Researcher: The target is a DUF4926 domain-containing protein from Mycobacteriales, possibly just one domain of it: MSEQEAMFREYEVVVLARDLPAEGLTAGCIGTIVYVYGDDHTYEVEFIDADGTTIAVATVAADDIRPAIRGREPGR

The starting binder is a nanobody: QVQLVESGGGLVQAGGSLRLSCAASGSTSSAFRMGWYRQAPGKQRELVAAILRSGRTNYADSVKGRFTISRDNAKNTVYLQMNSLKPGDTAVYYCNLLLALTGGYAEYWGQGTQVTVSS

This is the structural model for those sequences.
Amino acid sequence: MSEQEAMFREYEVVVLARDLPAEGLTAGCIGTIVYVYGDDHTYEVEFIDADGTTIAVATVAADDIRPAIRGREPGR
Amino acid sequence: QVQLVESGGGLVQAGGSLRLSCAASGSTSSAFRMGWYRQAPGKQRELVAAILRSGRTNYADSVKGRFTISRDNAKNTVYLQMNSLKPGDTAVYYCNLLLALTGGYAEYWGQGTQVTVSS
Repeated sequence: MSEQEAMFREYEVVVLARDLPAEGLTAGCIGTIVYVYGDDHTYEVEFIDADGTTIAVATVAADDIRPAIRGREPGR
Repeated sequence: QVQLVESGGGLVQAGGSLRLSCAASGSTSSAFRMGWYRQAPGKQRELVAAILRSGRTNYADSVKGRFTISRDNAKNTVYLQMNSLKPGDTAVYYCNLLLALTGGYAEYWGQGTQVTVSS
């Protein structure tokens, strides 16, 4: 209850808050949560590049990610 | 600019089937997720099914085993095959598309298509 902003749902879009060099991932990379582990603090995320191509699927902690910023539509 | 056009909704008897289609047009090359949401009167919009560009799929528990999401990459079209329909599936179904941007994403919605399941 008291940590609700740290809980993410499956298929929520997130952004990596810090580099994960072992995974080849840099802060700012967006991804989609594909699995929520039973502790609600560990997630499997499919990370993509700016072209929408999968870079990696990585297991991350809640502290490694934040909600992604919904940007303006292309062309604006 | 992205436009989403749903089709395939309608009236169907319980136990029947419908296939929804959602065609995406415009600048869709960085699309990474498409999916279907639904909203019944007086209810919140809920995720029904989603498919990632990688092919991974996700379903609401209430539709698992009955609904199948699929994608035709060549046509930028997503489909929802709805089998064994129940009156509780009655809702407006909305197509949704997420487009990758540097550091974020853009979200697009269709206008919705009505599905009505009679008992």

How does it sit?

Modeller: Every structure and binding verdict here comes from computation rather than experiment. Numbering runs sequentially along each chain, without an antibody scheme.

In CDR1, Phe32 rests against target Val13 and Ile48, while Arg33 hydrogen-bonds to the backbone of target Tyr11. In CDR2, Leu52 lies against target Tyr11, Thr32 and Glu46, and that glutamate takes a hydrogen bond from binder Ser54 and a salt bridge from binder Arg56. CDR3 follows the target's C-terminal loop, with binder Tyr105 touching target Val13 and Ala68 through Arg70.

Researcher: What does R53K+L101G do?

Modeller: It is predicted to be advantageous and becomes the baseline. In CDR2, Lys53 keeps the arginine's hydrogen bond to the backbone of target Asp51 but loses contact with target Gly52. In CDR3, Gly101 gives up the leucine's contact with target Gly71, while binder Thr102, Gly103 and Tyr105 gain backbone hydrogen bonds to target Ile69 or Arg72. Glycine may let the loop settle closer, though neither mutation is seen alone.

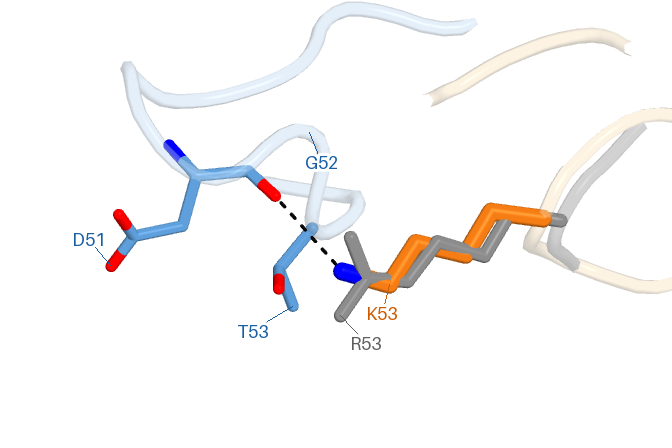
R53K near target Asp51, Gly52 and Thr53, with the old side chain gray, the new one orange and target residues blue. The close-ups each come from a single predicted structure, whose polar contacts are dashed; some don't hold up in repeat predictions, and the text doesn't count them.

Researcher: And A50G+S54G, both in CDR2?

Modeller: This pair is predicted to be tolerated, with no gain, so the baseline stays. Binder Gly50 only grazes target Tyr11, and Gly54 lacks the serine's hydrogen bond to target Glu46. Backbone bonds to Tyr11 from binder Arg56 and Thr57 give way to one from Ile51, while binder Arg33 and Leu47 gain contact with it, perhaps compensating.

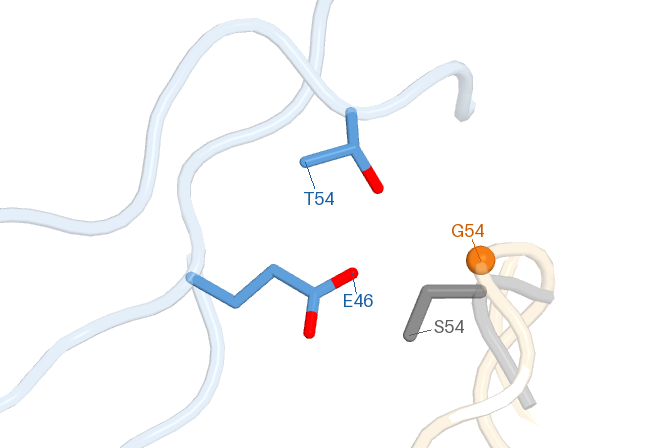
S54G beside target Glu46 and Thr54.

Researcher: What about G103R+A106L in CDR3?

Modeller: The prediction is that it is tolerated, level with the baseline, and it is not kept. Binder Arg103 reaches target Gly28, and Leu106 meets target Gly71 and Arg72. However, both positions lose their backbone bonds, to target Ile69 and Arg72 respectively. Side-chain contact seems to offset lost backbone pairing.

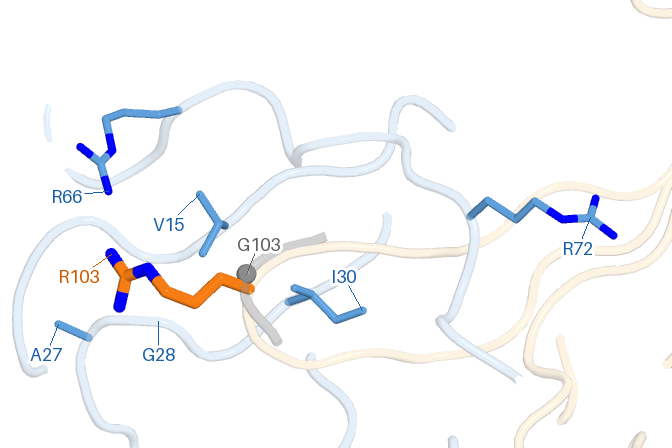
G103R among target Ala27, Gly28, Ile30 and Arg72.

Researcher: How does G101F+Y105W fare?

Modeller: It is predicted to be damaging and is dropped. Binder Phe101 lies along target Gly71 through Pro74, and Trp105 adds target Ile30. Yet the tyrosine's backbone bonds disappear, as do those of binder Thr102, Gly103 and Ala106. The larger rings may hold CDR3 too far out to pair with the target backbone.

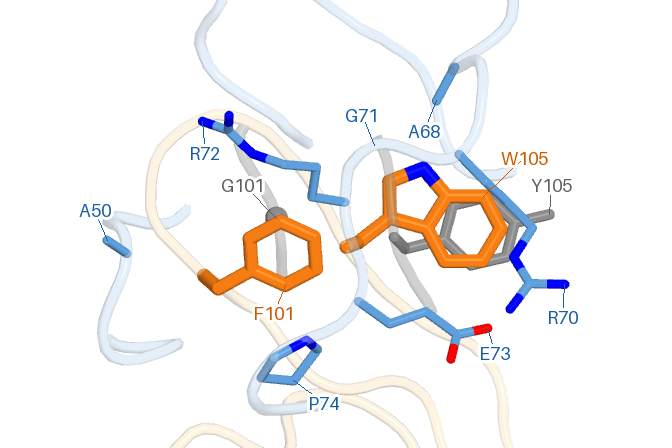
Y105W and G101F near target Ala68 and Arg70 through Pro74.

Researcher: And A100V+G101V, in the same loop?

Modeller: These are predicted to be tolerated, leaving the baseline unchanged. Binder Val100 leans on target Ile48 and Ala50, which the alanine only brushed, while Val101 finds no steady partner. Binder Thr102 and Gly103 lose backbone bonds, possibly cancelling the gain. Position 101 apparently need not be glycine.

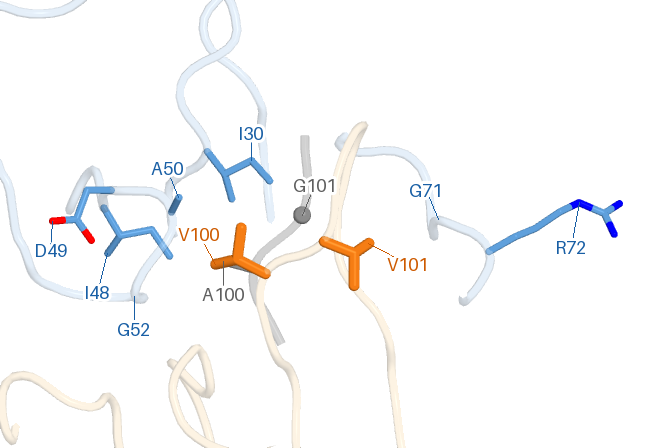
A100V and G101V near target Ile48, Ala50, Gly71 and Arg72.

Researcher: What happens with G101Y+Y105D?

Modeller: It is predicted to be severely damaging and is discarded. No reliable pose emerges, so new contacts cannot explain it. Binder Asp105 would put a charge where tyrosine covered the nonpolar target Val13 and Ala68, and Tyr101 might crowd the loop.

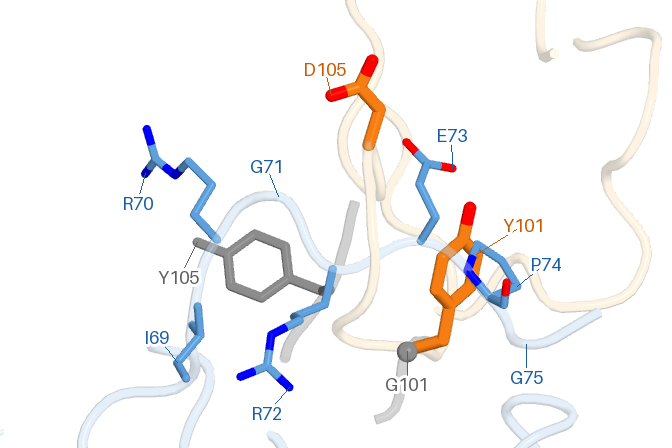
Y105D and G101Y laid onto the earlier pose, beside target Ile69 through Gly75.

Researcher: What about N58G+Y105V?

Modeller: This trial is predicted to be advantageous and becomes the baseline. In CDR2, Gly58 gives up the asparagine's hydrogen bond to target Glu10 and most contact with target Tyr11. Binder Val105 loses the tyrosine's backbone bonds and nestles against target Ile30 and Ile69. The pose shifts, bringing binder Leu98 onto target Val13 and binder Ala100 onto target Ala50. A closer nonpolar fit may outweigh the lost bonds, but the credit cannot be divided.

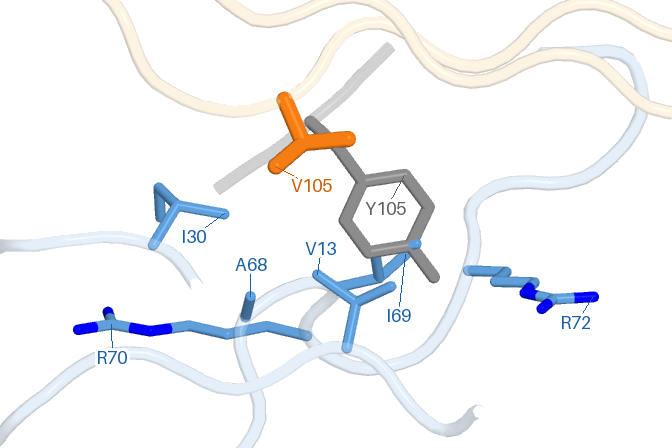
Y105V among target Val13, Ile30, Ala68 and Ile69.

Researcher: From there, what does V105W+E107M do?

Modeller: It is predicted to be very damaging, so the baseline holds. Binder Trp105 keeps the valine's partners and adds target Ala68, but binder Phe32 loses target Val13. In CDR3, Met107 cannot make the glutamate's salt bridge to target Arg72. Excess bulk, lost charge or both could be responsible.

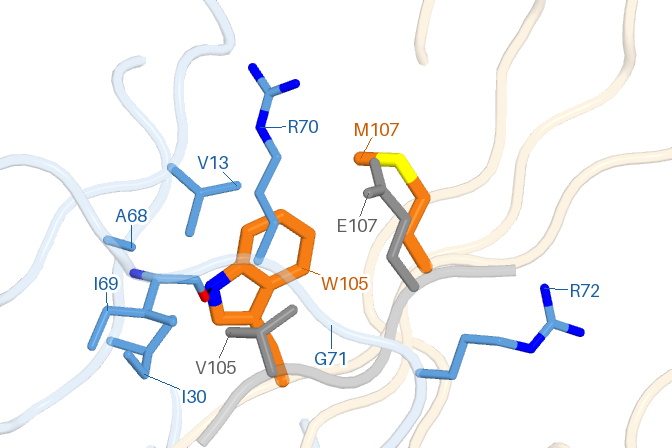
V105W and E107M near target Ile30, Ala68, Ile69 and Arg72.

Researcher: And G58Y+L98S?

Modeller: The pair is predicted to be strongly damaging and is set aside. The nanobody adopts a different pose, with Tyr58 against target Tyr11, Thr32 and Val34 and hydrogen-bonded to target Glu46. In CDR3, Ser98 largely loses the leucine's contacts with target Val13 and Ile69. Tyr58 now occupies much of the surface binder Leu52 used in the baseline, so its contacts may reflect displacement rather than a better fit.

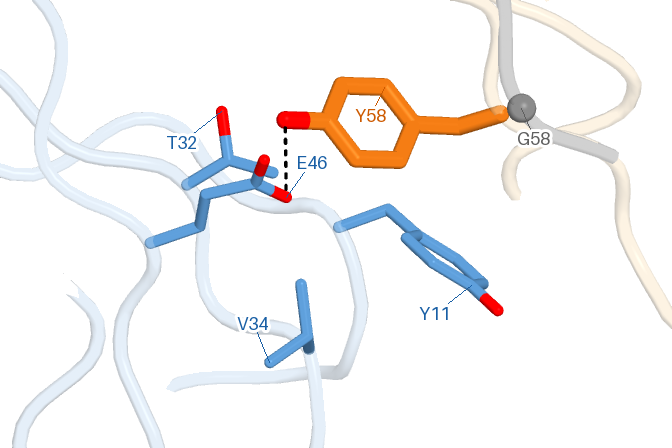
G58Y near target Tyr11, Thr32, Val34 and Glu46, with the old binder laid onto the new pose.

Researcher: How about S29F+L52S?

Modeller: That is predicted to be heavily damaging and is not kept. In CDR1, Ser29 only skimmed target Asp51, and Phe29 finds no lasting contact. Binder Ser52 hydrogen-bonds to target Glu46 but gives up the leucine's fit against target Tyr11 and Thr32. Binder Ser30 and Lys53 also lose target Asp51. The new bond seems a poor exchange for nonpolar coverage.

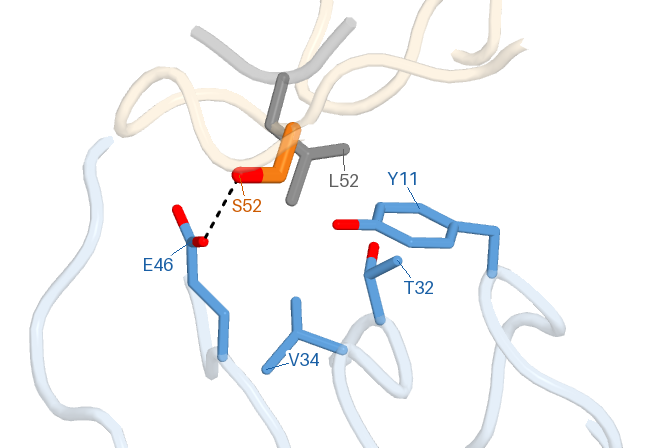
L52S beside target Tyr11, Thr32, Val34 and Glu46.

Researcher: What comes of K53S+E107V?

Modeller: It is predicted to be severely damaging, and the baseline stands. The complex has no dependable pose to inspect. Serine may be too short to replace binder Lys53's bond to the target Asp51 backbone, and valine cannot replace binder Glu107's salt bridge to target Arg72.

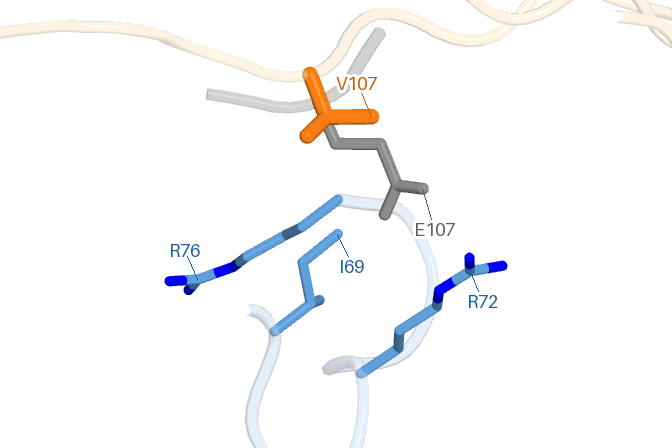
E107V laid onto the earlier pose, near target Ile69, Arg72 and Arg76.

Researcher: And S30T+L52N?

Modeller: Together they are predicted to be very damaging and are dropped. In CDR1, Thr30 touches target Asp51 as serine did. Binder Asn52 trades the leucine's contacts with target Tyr11 and Thr32 for a hydrogen bond to target Glu46. The resemblance to Ser52 suggests that a polar group suits this spot poorly.

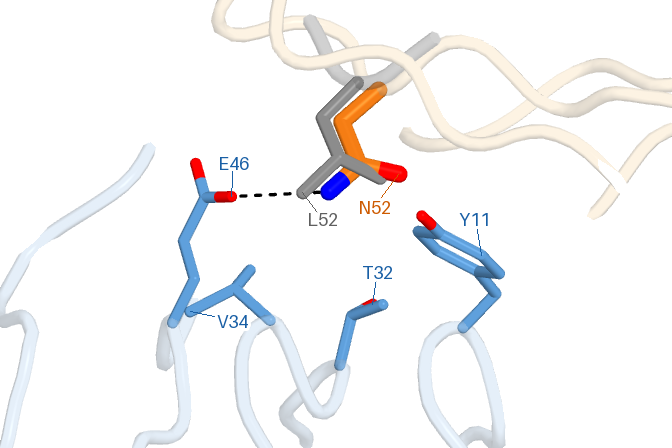
L52N beside target Tyr11, Thr32, Val34 and Glu46.

Researcher: What about S30T+L98N?

Modeller: This one is predicted to be advantageous and becomes the baseline. Binder Thr30 again touches target Asp51. Asn98 only brushes target Val13 and Ile69, where leucine sat firmly, while binder Val105 gains contact with Val13. The contacts do not clearly explain the improvement. Still, it points to L52N as the likely problem in the previous trial, and suggests that losing Leu98 does not by itself explain G58Y+L98S.

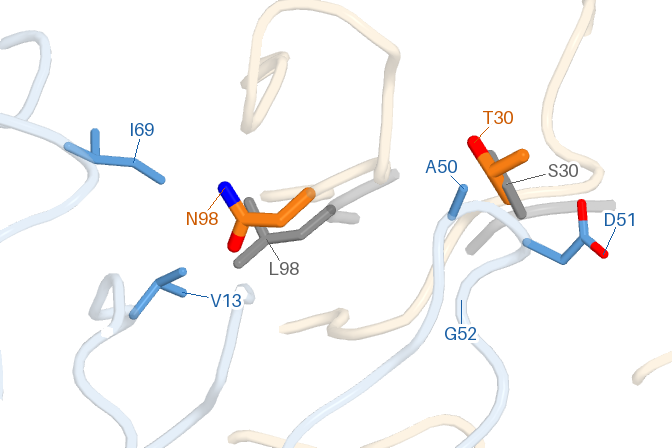
S30T and L98N near target Val13, Asp51 and Ile69.

Researcher: How does R33K+T57V compare?

Modeller: It is predicted to be tolerated, with no real change, and is not carried forward. Binder Lys33 keeps the arginine's bond to the target Tyr11 backbone and swaps contact with target Val13 for Tyr11, though it nears the like charge of target Arg72. In CDR2, Val57 preserves the threonine's bond to Tyr11, which uses the binder's backbone and needs no hydroxyl.

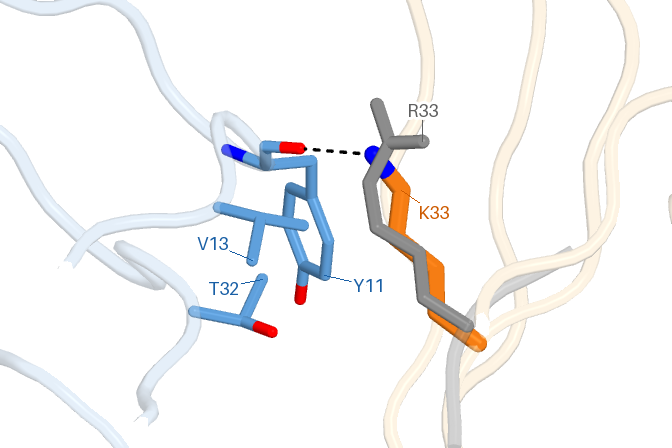
R33K beside target Tyr11, Val13 and Thr32.

Researcher: And S29G+F32R, in CDR1?

Modeller: They are predicted to be severely damaging and are discarded. The pose becomes too uncertain to read. Binder Ser29 had little contact, whereas Phe32 covered target Val13, Ile30, Ile48 and Gly52. A charged arginine on that nonpolar patch is the likelier cause, although glycine could also loosen the loop.

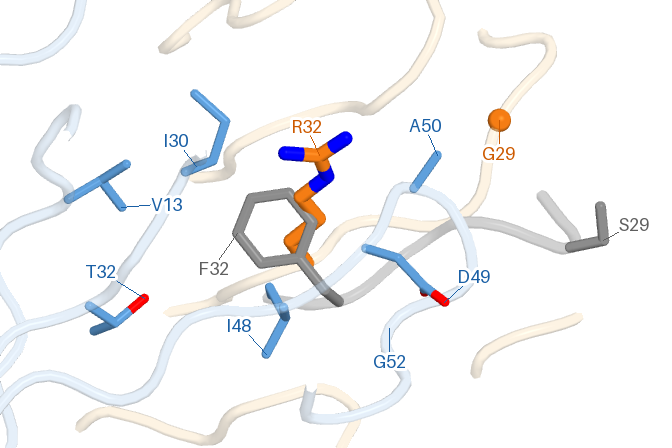
F32R and S29G near target Val13, Ile30, Ile48 and Gly52.

Researcher: What does L52F+S54L do?

Modeller: It is predicted to be strongly damaging, leaving the baseline in place. No trustworthy pose is found. Binder Phe52 may be too large for the leucine's place against target Tyr11, Thr32 and Glu46. Binder Leu54 cannot hydrogen-bond to Glu46, but neither could the tolerated glycine, so crowding is the more plausible explanation.

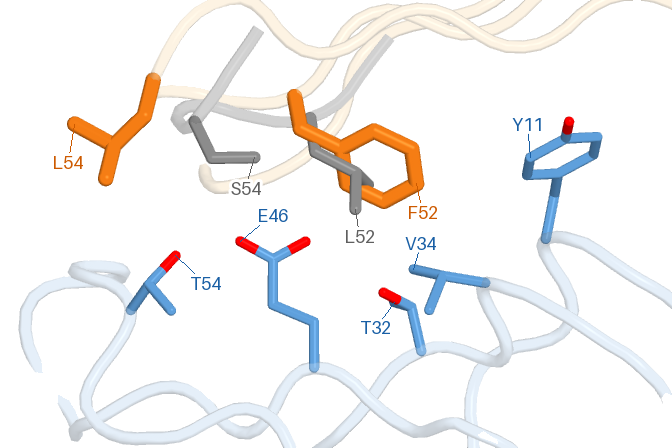
L52F and S54L near target Tyr11, Thr32, Glu46 and Thr54.

Researcher: Which design is best overall?

Modeller: The one carrying S30T+R53K+N58G+L98N+L101G+Y105V, which is predicted to be far better than the start, with a confidently modelled interface: QVQLVESGGGLVQAGGSLRLSCAASGSTSTAFRMGWYRQAPGKQRELVAAILKSGRTGYADSVKGRFTISRDNAKNTVYLQMNSLKPGDTAVYYCNLNLAGTGGVAEYWGQGTQVTVSS

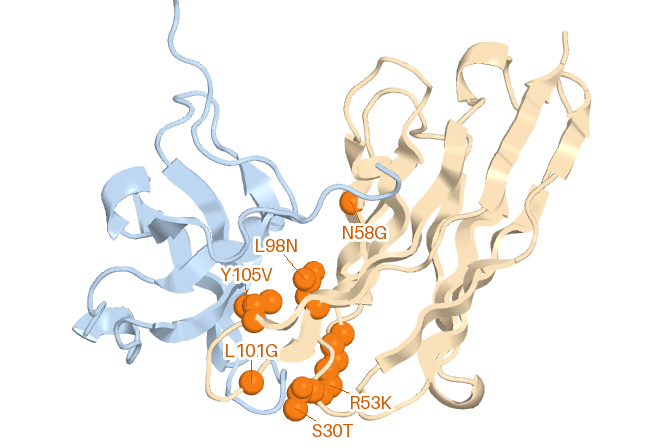
The final complex, with the target pale blue, the binder pale orange and side chains that differ from the start as orange spheres.

Researcher: So what does this target want from a binder?

Modeller: The predictions favor nonpolar side chains of the right size, flanked by polar bonds. Binder Phe32 and the compact Val105 cover the patch around target Val13 and Ile30, while binder Leu52 fits against target Tyr11, Thr32 and Glu46. Long basic side chains at binder positions 33 and 53 reach the backbones of target Tyr11 and Asp51, and binder Ser54 and Arg56 engage target Glu46. Framework Arg45 and Tyr94 meet the target's tail around Pro74.

The predictions also favor keeping binder Glu107, although it ends up against target Ile69 without its earlier salt bridge. They disfavor polar or aromatic replacements at binder position 52, charge at 32, tryptophan or aspartate at 105, and large rings at 58 and 101. Because every mutation comes paired with another, these preferences remain inferences.